# Mutating a nanobody against a Streptomyces acyl carrier protein

The target is an acyl carrier protein from an unclassified Streptomyces: MTTSEIPFTEDCLMQMLVEEFDISPDRLRPDDTLAEMGLDSLDLLGILVALDARTGKEVSGEELPITLRTSLAEAARIVCRAVAKARSIGWADAVE

The starting nanobody, numbered sequentially along its chain, is: EVQLVESGGGLVQAGGSLRLSCVASGITIAHKFMAWYRQPPGNERDWVATIWSSNIYYADSVKGRFTVSRDNAKNTLYLQMNSLEPEDTATYYCWDIGTAIWGQGTLVTVSS

This is the structural model for those sequences.
């Protein structure tokens, strides 16, 4: 657990908020909406673009149902489900 | 059927110490983004501490008094609480961001 990246998993949204958007971890409160954390529409777009980049476009951030009214916990669950689905599709093909 | 089970709470005098445990089942907690929260009686949940990878962050009100650690072999997250104050009285919860699962909580009461 050095400086290497944590794999893109259910935790990656939190990692991105801290590392790329300079959100203090003490502001990562699961019940707060993205707007309540102080994010605006431009920030949200940046997050969705960053998700595309970090997943190599396996999970398109622009297709995720995340808005400024989405709680942090729900946003994390949405990202987690999308990543799991993308890996499951690739896994099923490989195992076939 | 992910479960987080907190334990170790109780009644303690001010200045005392307690160690809380959060045992996870259904998930492996190594390297995961985990947090401790607390809910004082009649108030909203407050963030206490976060552990993510090798990074650990604390609320200002507990810095220097509380320590988070993780035992991957036991799949358990710990909160060591020292120099407890009456203001630390709360139900303490552990939380996993990835599944958004909360534990049931363990009550800590600090008497003056």
């Amino acid at each position: 657990m050095t400086t290497s990246e944590i794999p893109f998993t259910e935790d990656c949204l939190m990692q991105m908020l801290v590392e790329e958007f300079d959100i203090s971890p003490d502001r990562l409160r699961p019940d707060d909406t993205l707007a309540e954390m102080g994010l605006d529409s431009l920030d949200l777009l940046g997050i969705l673009v960053a998700l595309d980049a970090r997943t190599g476009k396996e999970v398109s951030g622009e297709e995720l149902p995340i808005t400024l009214r989405t709680s942090l916990a729900e946003a994390a669950r949405i990202v987690c489900r999308a990543v799991a689905k993308a890996r499951s599709i690739g896994w099923a093909d490989a195992v076939e | 059927e992910v479960q987080l089970v907190e334990s170790g709470g109780g009644l303690v005098q001010a200045g005392g110490s307690l160690r809380l445990s959060c045992v996870a089942s259904g998930i492996t907690i190594a390297h995961k983004f985990m947090a401790w929260y607390r809910q004082p009686p009649g108030n909203e949940r407050d963030w206490v501490a976060t552990i993510w990878s090798s990074n650990i962050y604390y609320a200002d009100s507990v810095k220097g008094r509380f320590t988070v650690s993780r035992d991957n072999a036991k799949n358990t997250l710990y909160l060591q609480m020292n120099s407890l104050e009456p203001e630390d009285t709360a139900t303490y919860y552990c939380w996993d961001i990835g599944t958004a699962i909360w534990g049931q909580g363990t009550l800590v009461t600090v008497s003056s």

Every structure and every effect on binding described here is a computational prediction, not a measurement.

Design 1. As far as binding the target goes, S54→A/A100→W is predicted to be detrimental relative to the reference, meaning the best design so far, here the starting nanobody. The mutations remove a hydroxyl from CDR2 and add a bulky indole to CDR3. Neither nanobody docks in a well-defined way, so contacts cannot explain the loss, and both mutations are dropped.

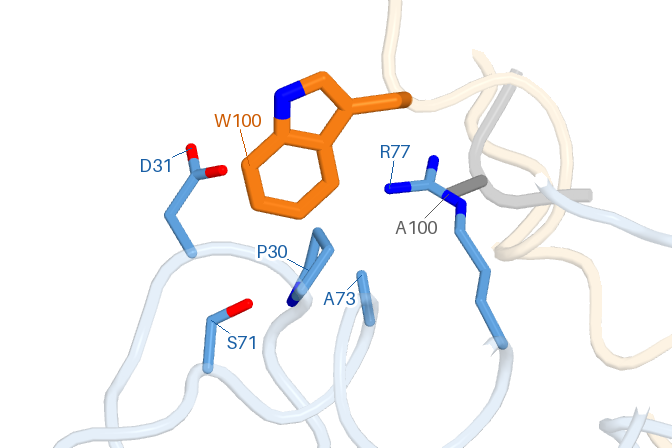
The binder's A100→W near target P30, A73 and R77, with the old side chain gray, the new one orange and target residues blue. Each close-up shows one of several predicted models, with close polar atoms joined by dashes; the text follows the consensus of the predictions, so the two can differ.

Design 2. For S53→K/G98→L, predicted affinity is similar to that of the reference. CDR2 gains a long, positively charged side chain, and CDR3 trades a flexible glycine for a hydrophobic leucine. The binder's position on the target stays uncertain, and neither mutation is kept.

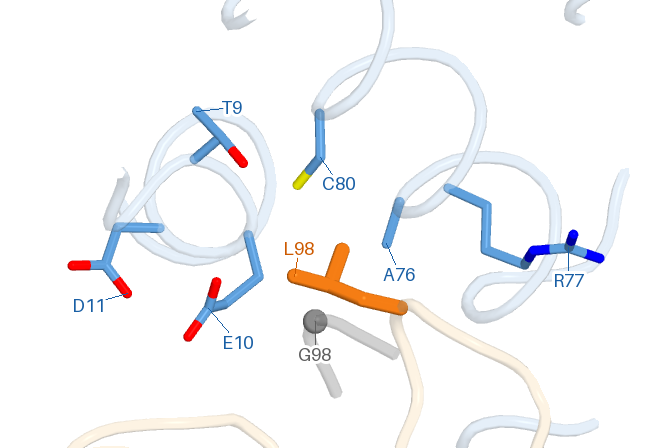
The binder's G98→L, with target E10, D11, A76 and C80.

Design 3. With F33→I/S53→D in place, modelled binding is weaker than for the reference. A branched aliphatic side chain replaces an aromatic ring in CDR1, and CDR2 picks up a negative charge. Extra negative charge might suit this acidic target poorly, but there is no reliable geometry to check, and either mutation could be responsible. Both are discarded.

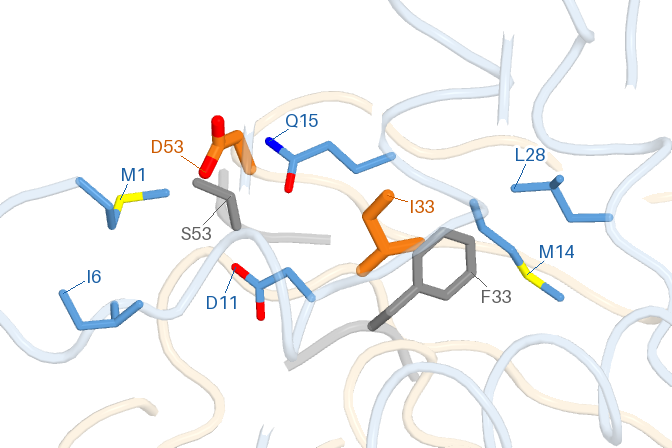
The binder's F33→I/S53→D, with target D11, M14, Q15 and L28.

Design 4. S53→F/I97→H in the binder is expected to lower affinity for the target. The pair puts a hydrophobic ring in CDR2 and exchanges a CDR3 isoleucine for a polar imidazole. The complex remains too ill-defined to assign partners to either ring, and the starting nanobody remains the reference.

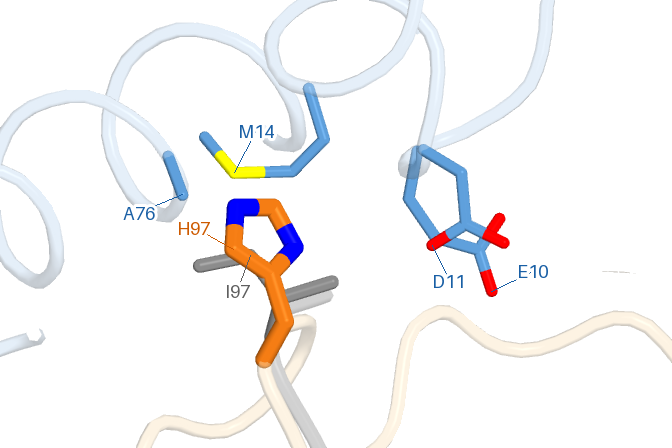
The binder's I97→H, with target E10, D11, M14 and A76.

Design 5. Against the reference, H31→N/S54→T is predicted to leave binding essentially unchanged. Both are mild exchanges: position 31 in CDR1 stays polar, and position 54 in CDR2 keeps its hydroxyl while gaining a methyl group. No clear binding mode emerges, and the pair is not carried forward.

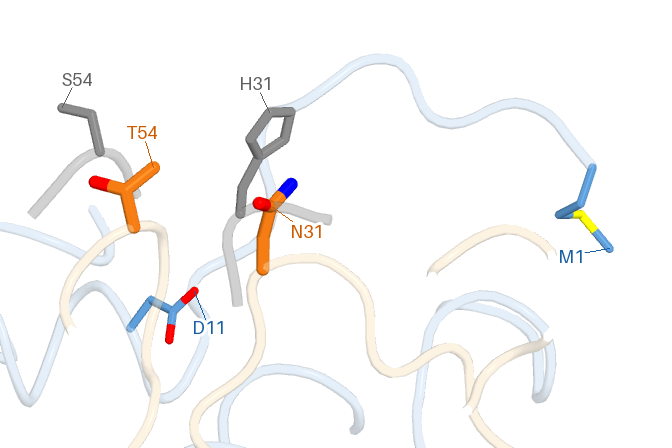
The binder's H31→N/S54→T, with target M1 and D11.

Design 6. For target binding, G98→K is computed to be detrimental. The loss belongs to this one CDR3 mutation, although no trustworthy contacts show why. Leucine at the same position, alongside S53→K, makes little difference in design 2, so the trouble may lie with lysine itself more than with losing glycine. The reference keeps G98.

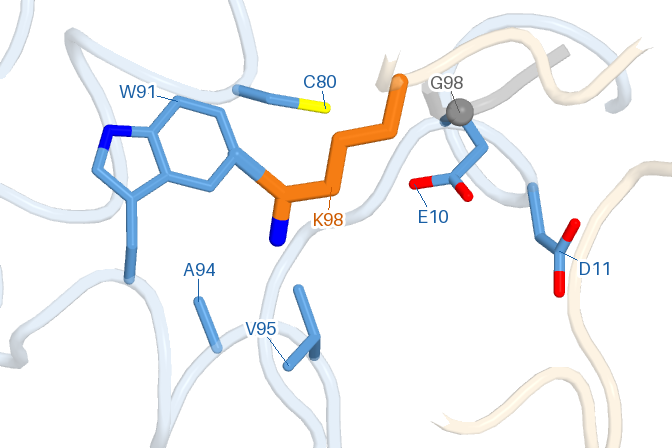
The binder's G98→K, with target E10, D11, C80 and W91.

Design 7. The H31→N/W52→G variant has lower predicted affinity than the reference. Since H31→N also appears in the neutral design 5, suspicion falls on W52→G, which strips a large aromatic surface from CDR2 and may loosen the loop. That is only an inference, as the binder has no settled placement before or after. Neither mutation is retained.

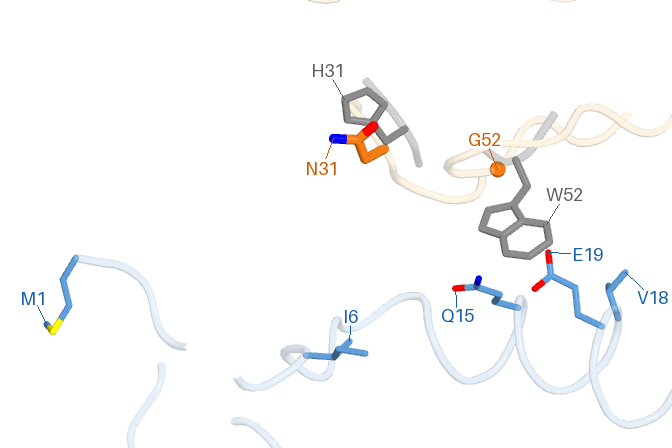
The binder's H31→N/W52→G, with target Q15, V18 and E19.

Design 8. With S54→G in place, predicted binding is about the same as for the reference. The original serine cannot be placed reliably against the target, and the glycine makes no consistent contact with it. This CDR2 position seems to contribute little directly, and the serine stays.

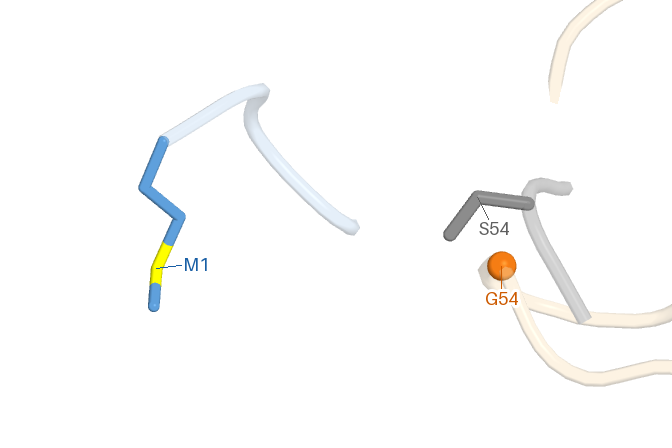
The binder's S54→G, with target M1.

Design 9. F33→V in the binder is expected to reduce affinity. Valine keeps this CDR1 position hydrophobic but is much shorter than phenylalanine and lacks its flat face. Docking is uncertain with either residue, so the result only suggests that size or aromatic shape matters here. The reference keeps F33.

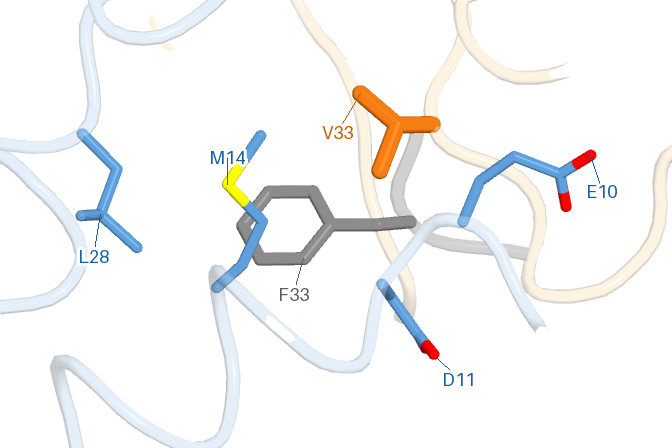
The binder's F33→V, with target E10, D11, M14 and L28.

Design 10. Compared with the reference, S53→N/I97→L is predicted to make an about equally good binder. Contacts can be read in this design, as they cannot in the reference: L97 in CDR3 rests against the target's helical A73 and A76, while N53 in CDR2 finds no stable partner. Leucine against two alanines is reasonable hydrophobic chemistry, but it brings no evident gain, and the pair is set aside.

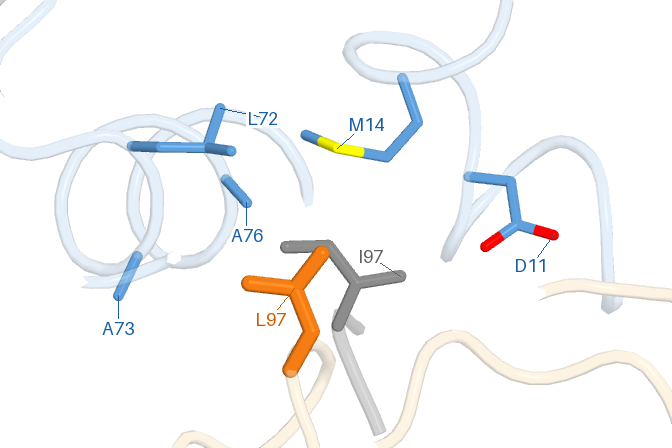
The binder's I97→L, with target M14, L72, A73 and A76.

Design 11. In terms of binding, F33→S/Y57→K is predicted to be harmful. Two aromatic side chains go at once, one for a small polar residue in CDR1 and the other for a flexible cation in CDR2. The loss of packing surface is a plausible cause, but the unresolved complex cannot divide the blame. Both mutations are dropped.

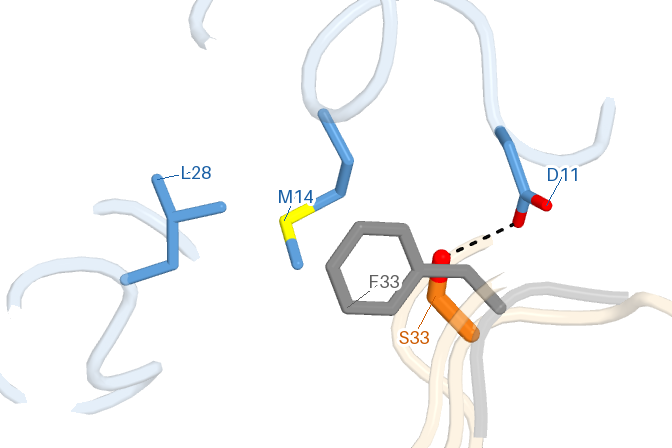
The binder's F33→S, with target D11, M14 and L28.

Design 12. For F33→L, computed affinity is lower than for the reference. Leucine comes closer to phenylalanine in size than valine does, yet it too falls short. Again there are no dependable contacts, but the two single mutations imply that hydrophobicity alone is not enough at binder position 33. The starting nanobody is still the reference.

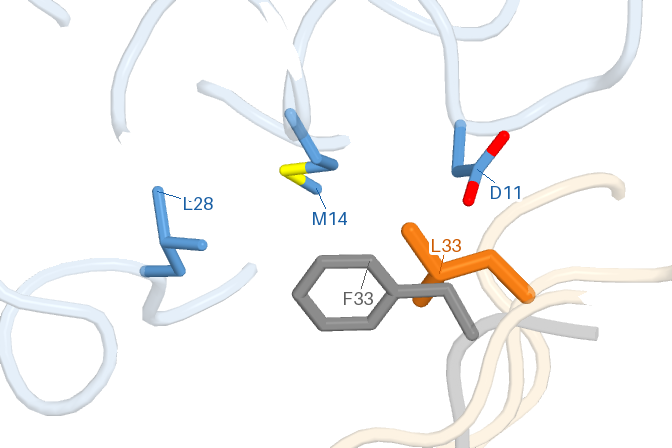
The binder's F33→L, with target D11, M14 and L28.

Design 13. With Y57→W/I97→Y in place, predicted binding is far stronger than for the reference. Where the starting nanobody has no definite orientation, this one docks clearly. W57 in CDR2 lies against target P25, and Y97 in CDR3 packs against target M14, in a helix, and L28, in a loop. An indole offers a broad face to a proline ring, and tyrosine's ring suits the pliable, nonpolar side chains of methionine and leucine. Either or both could account for the gain. Both are carried forward, and this design becomes the reference.

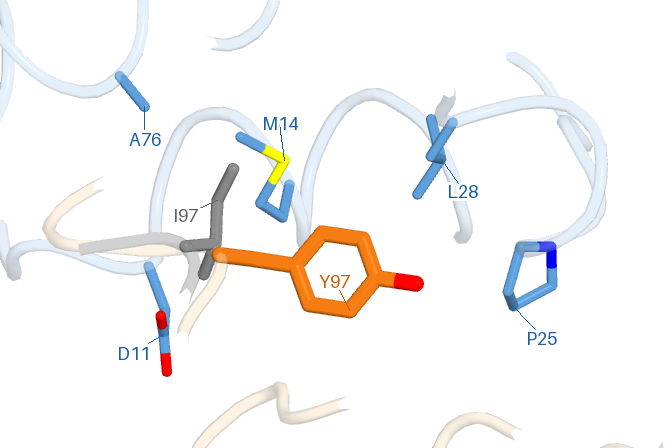
The binder's I97→Y, with target D11, M14, P25 and L28.

Design 14. F33→Y/Y97→I is expected to lower affinity sharply. In the reference, the binder's F33 lies along target D11, M14, Q15 and V18 and makes a backbone hydrogen bond to D11, while Y97 covers target M14 and L28. After the mutations, the defined binding mode is gone. The added hydroxyl at 33 may fit badly, the ring at 97 may be missed, or both. Design 13 remains the reference.

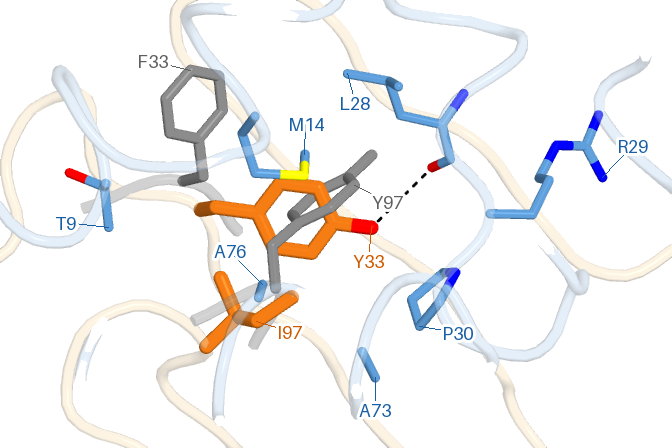
The binder's F33→Y/Y97→I, with target M14, L28, P30 and A76.

Design 15. Against the reference, Y97→V is predicted to leave a far poorer binder. Tyrosine reaches target M14 and L28, whereas with valine the nanobody no longer docks convincingly, presumably because the short side chain cannot fill the same space. This single mutation shows that Y97 matters in its own right: W57 is still present and does not compensate. The tyrosine stays.

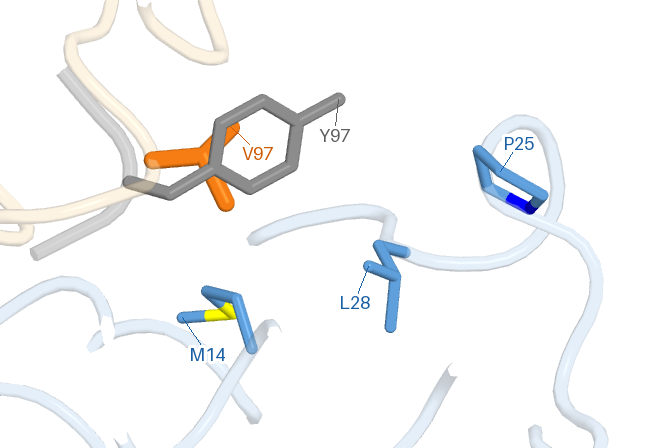
The binder's Y97→V, with target M14, P25 and L28.

Design 16. As far as predicted binding goes, W52→Y/Y97→M is strongly detrimental. The binder's W52 packs against target Q15 and E19; Y52 keeps Q15 and adds a hydrogen bond to it, but loses E19. M97 meets the same target residues as Y97, M14 and L28. These modest differences do not readily explain so large a drop. A smaller ring at 52 or a floppier side chain at 97 might fit less snugly, and neither is adopted.

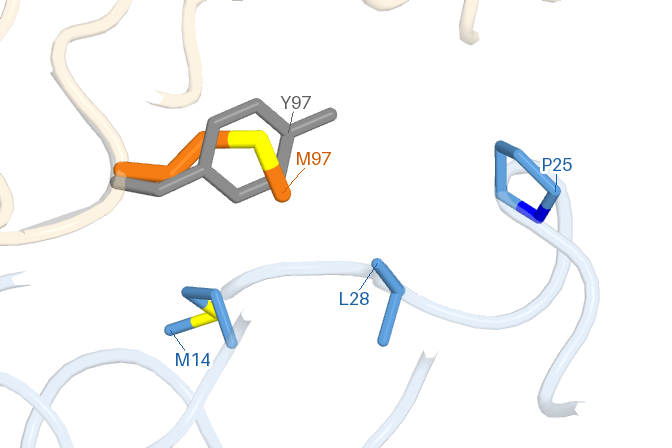
The binder's Y97→M, with target M14, P25 and L28.

Design 17. The W52→L/G98→W variant has far lower modelled affinity than the reference. Beforehand, the binder's W52 leans on target Q15 and E19, and G98 only grazes target E10, D11, A76 and C80. Afterwards, no reliable arrangement remains. An indole may be too large for the space around the glycine, and leucine may cover too little of the helix, but the two effects are not separated. The reference is unchanged.

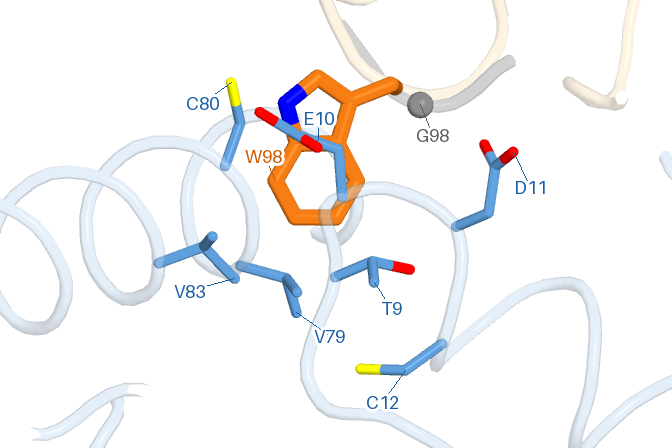
The binder's G98→W, superposed on the reference's pose, with target E10, D11, V79 and C80.

Design 18. T99→R in the binder is expected to raise affinity for the target. The threonine in CDR3 packs only against target C80. Arginine preserves that contact and also reaches target E10, packing against it and forming a salt bridge. The gain probably comes from a side chain long enough to lie along the surface while bringing a positive charge to the carboxylate. R99 joins W57 and Y97 in the new reference.

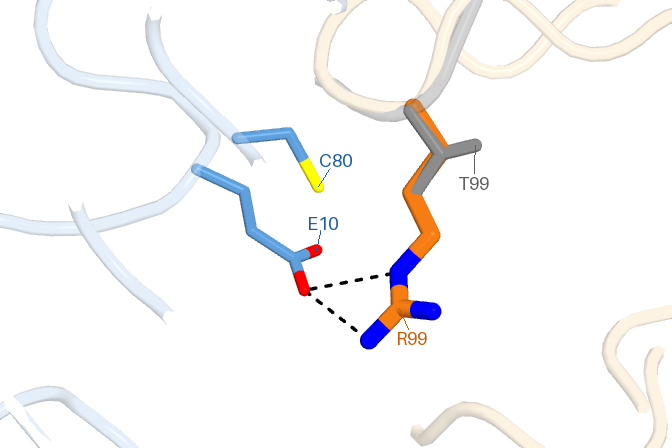
The binder's T99→R, with target E10 and C80.

Design 19. Relative to the reference, I27→L/F33→L is predicted to give a much poorer binder. In CDR1, I27 merely brushes target E10, and L27 has no persistent contact. The larger change is at 33, where leucine retains target M14 but loses the packing against D11, Q15 and V18 and the backbone hydrogen bond to D11. The binder's G98 also loses its backbone hydrogen bond to D11, while W52 gains contact with target V18. Together with design 12, this makes F33→L the likelier cause. Neither mutation is kept.

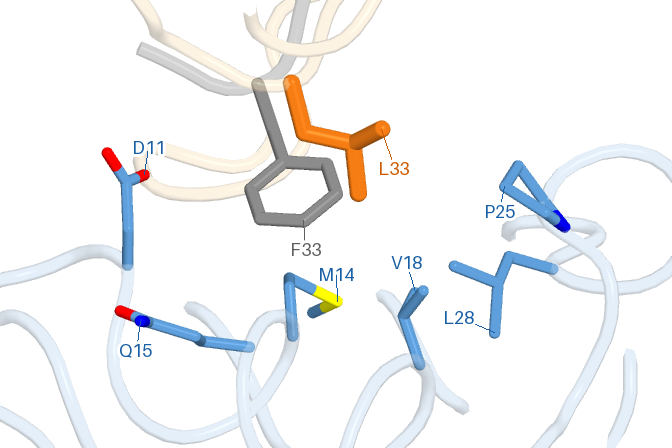
The binder's F33→L, with target D11, M14, Q15 and V18.

The best design overall is design 18, which carries Y57→W/I97→Y/T99→R, has a confidently modelled interface and is predicted to bind far better than the starting nanobody.

Its sequence is: EVQLVESGGGLVQAGGSLRLSCVASGITIAHKFMAWYRQPPGNERDWVATIWSSNIWYADSVKGRFTVSRDNAKNTLYLQMNSLEPEDTATYYCWDYGRAIWGQGTLVTVSS

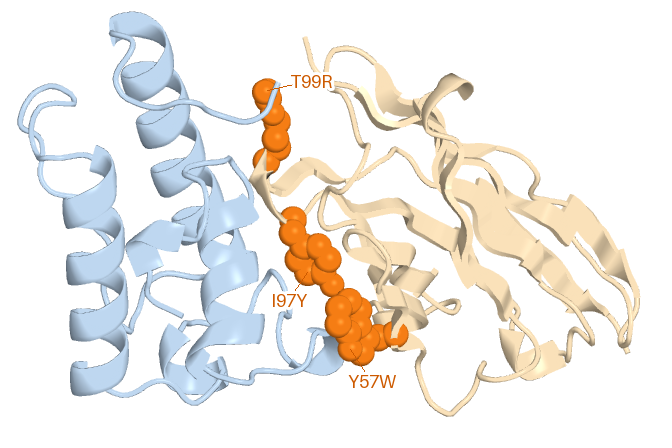
The whole final complex, with the target pale blue, the binder pale orange and the side chains from Y57→W/I97→Y/T99→R as orange spheres.

Against this target, the predictions favor an aromatic centre. The binder's F33 covers the helical face formed by target D11, M14, Q15 and V18, and Y97 shares M14 while extending to L28. Single mutations support both choices. Binder tryptophans flank them, W52 against target Q15 and E19 and W57 against P25, although neither is ever changed alone. The framework contributes too, in contacts that no mutation probes: the binder's W47 meets target P25 and D26, and Y37 and W102 join W95 of CDR3 around target P30.

At the acidic edge formed by target E10 and D11, the predictions favor long, positively charged side chains in the right places. The binder's K32 forms salt bridges with both, and R99 forms one with E10. Charge alone seems insufficient, since lysine at 98 lowers the starting nanobody's predicted affinity. Glycine, whose backbone bonds to target D11 in the final design, is the best-supported choice there. No design that alters binder positions 31, 53 or 54 brings a gain. Above all, the predictions argue against trading the rings at 33 and 97 for smaller aliphatic side chains and, less conclusively, against shrinking W52.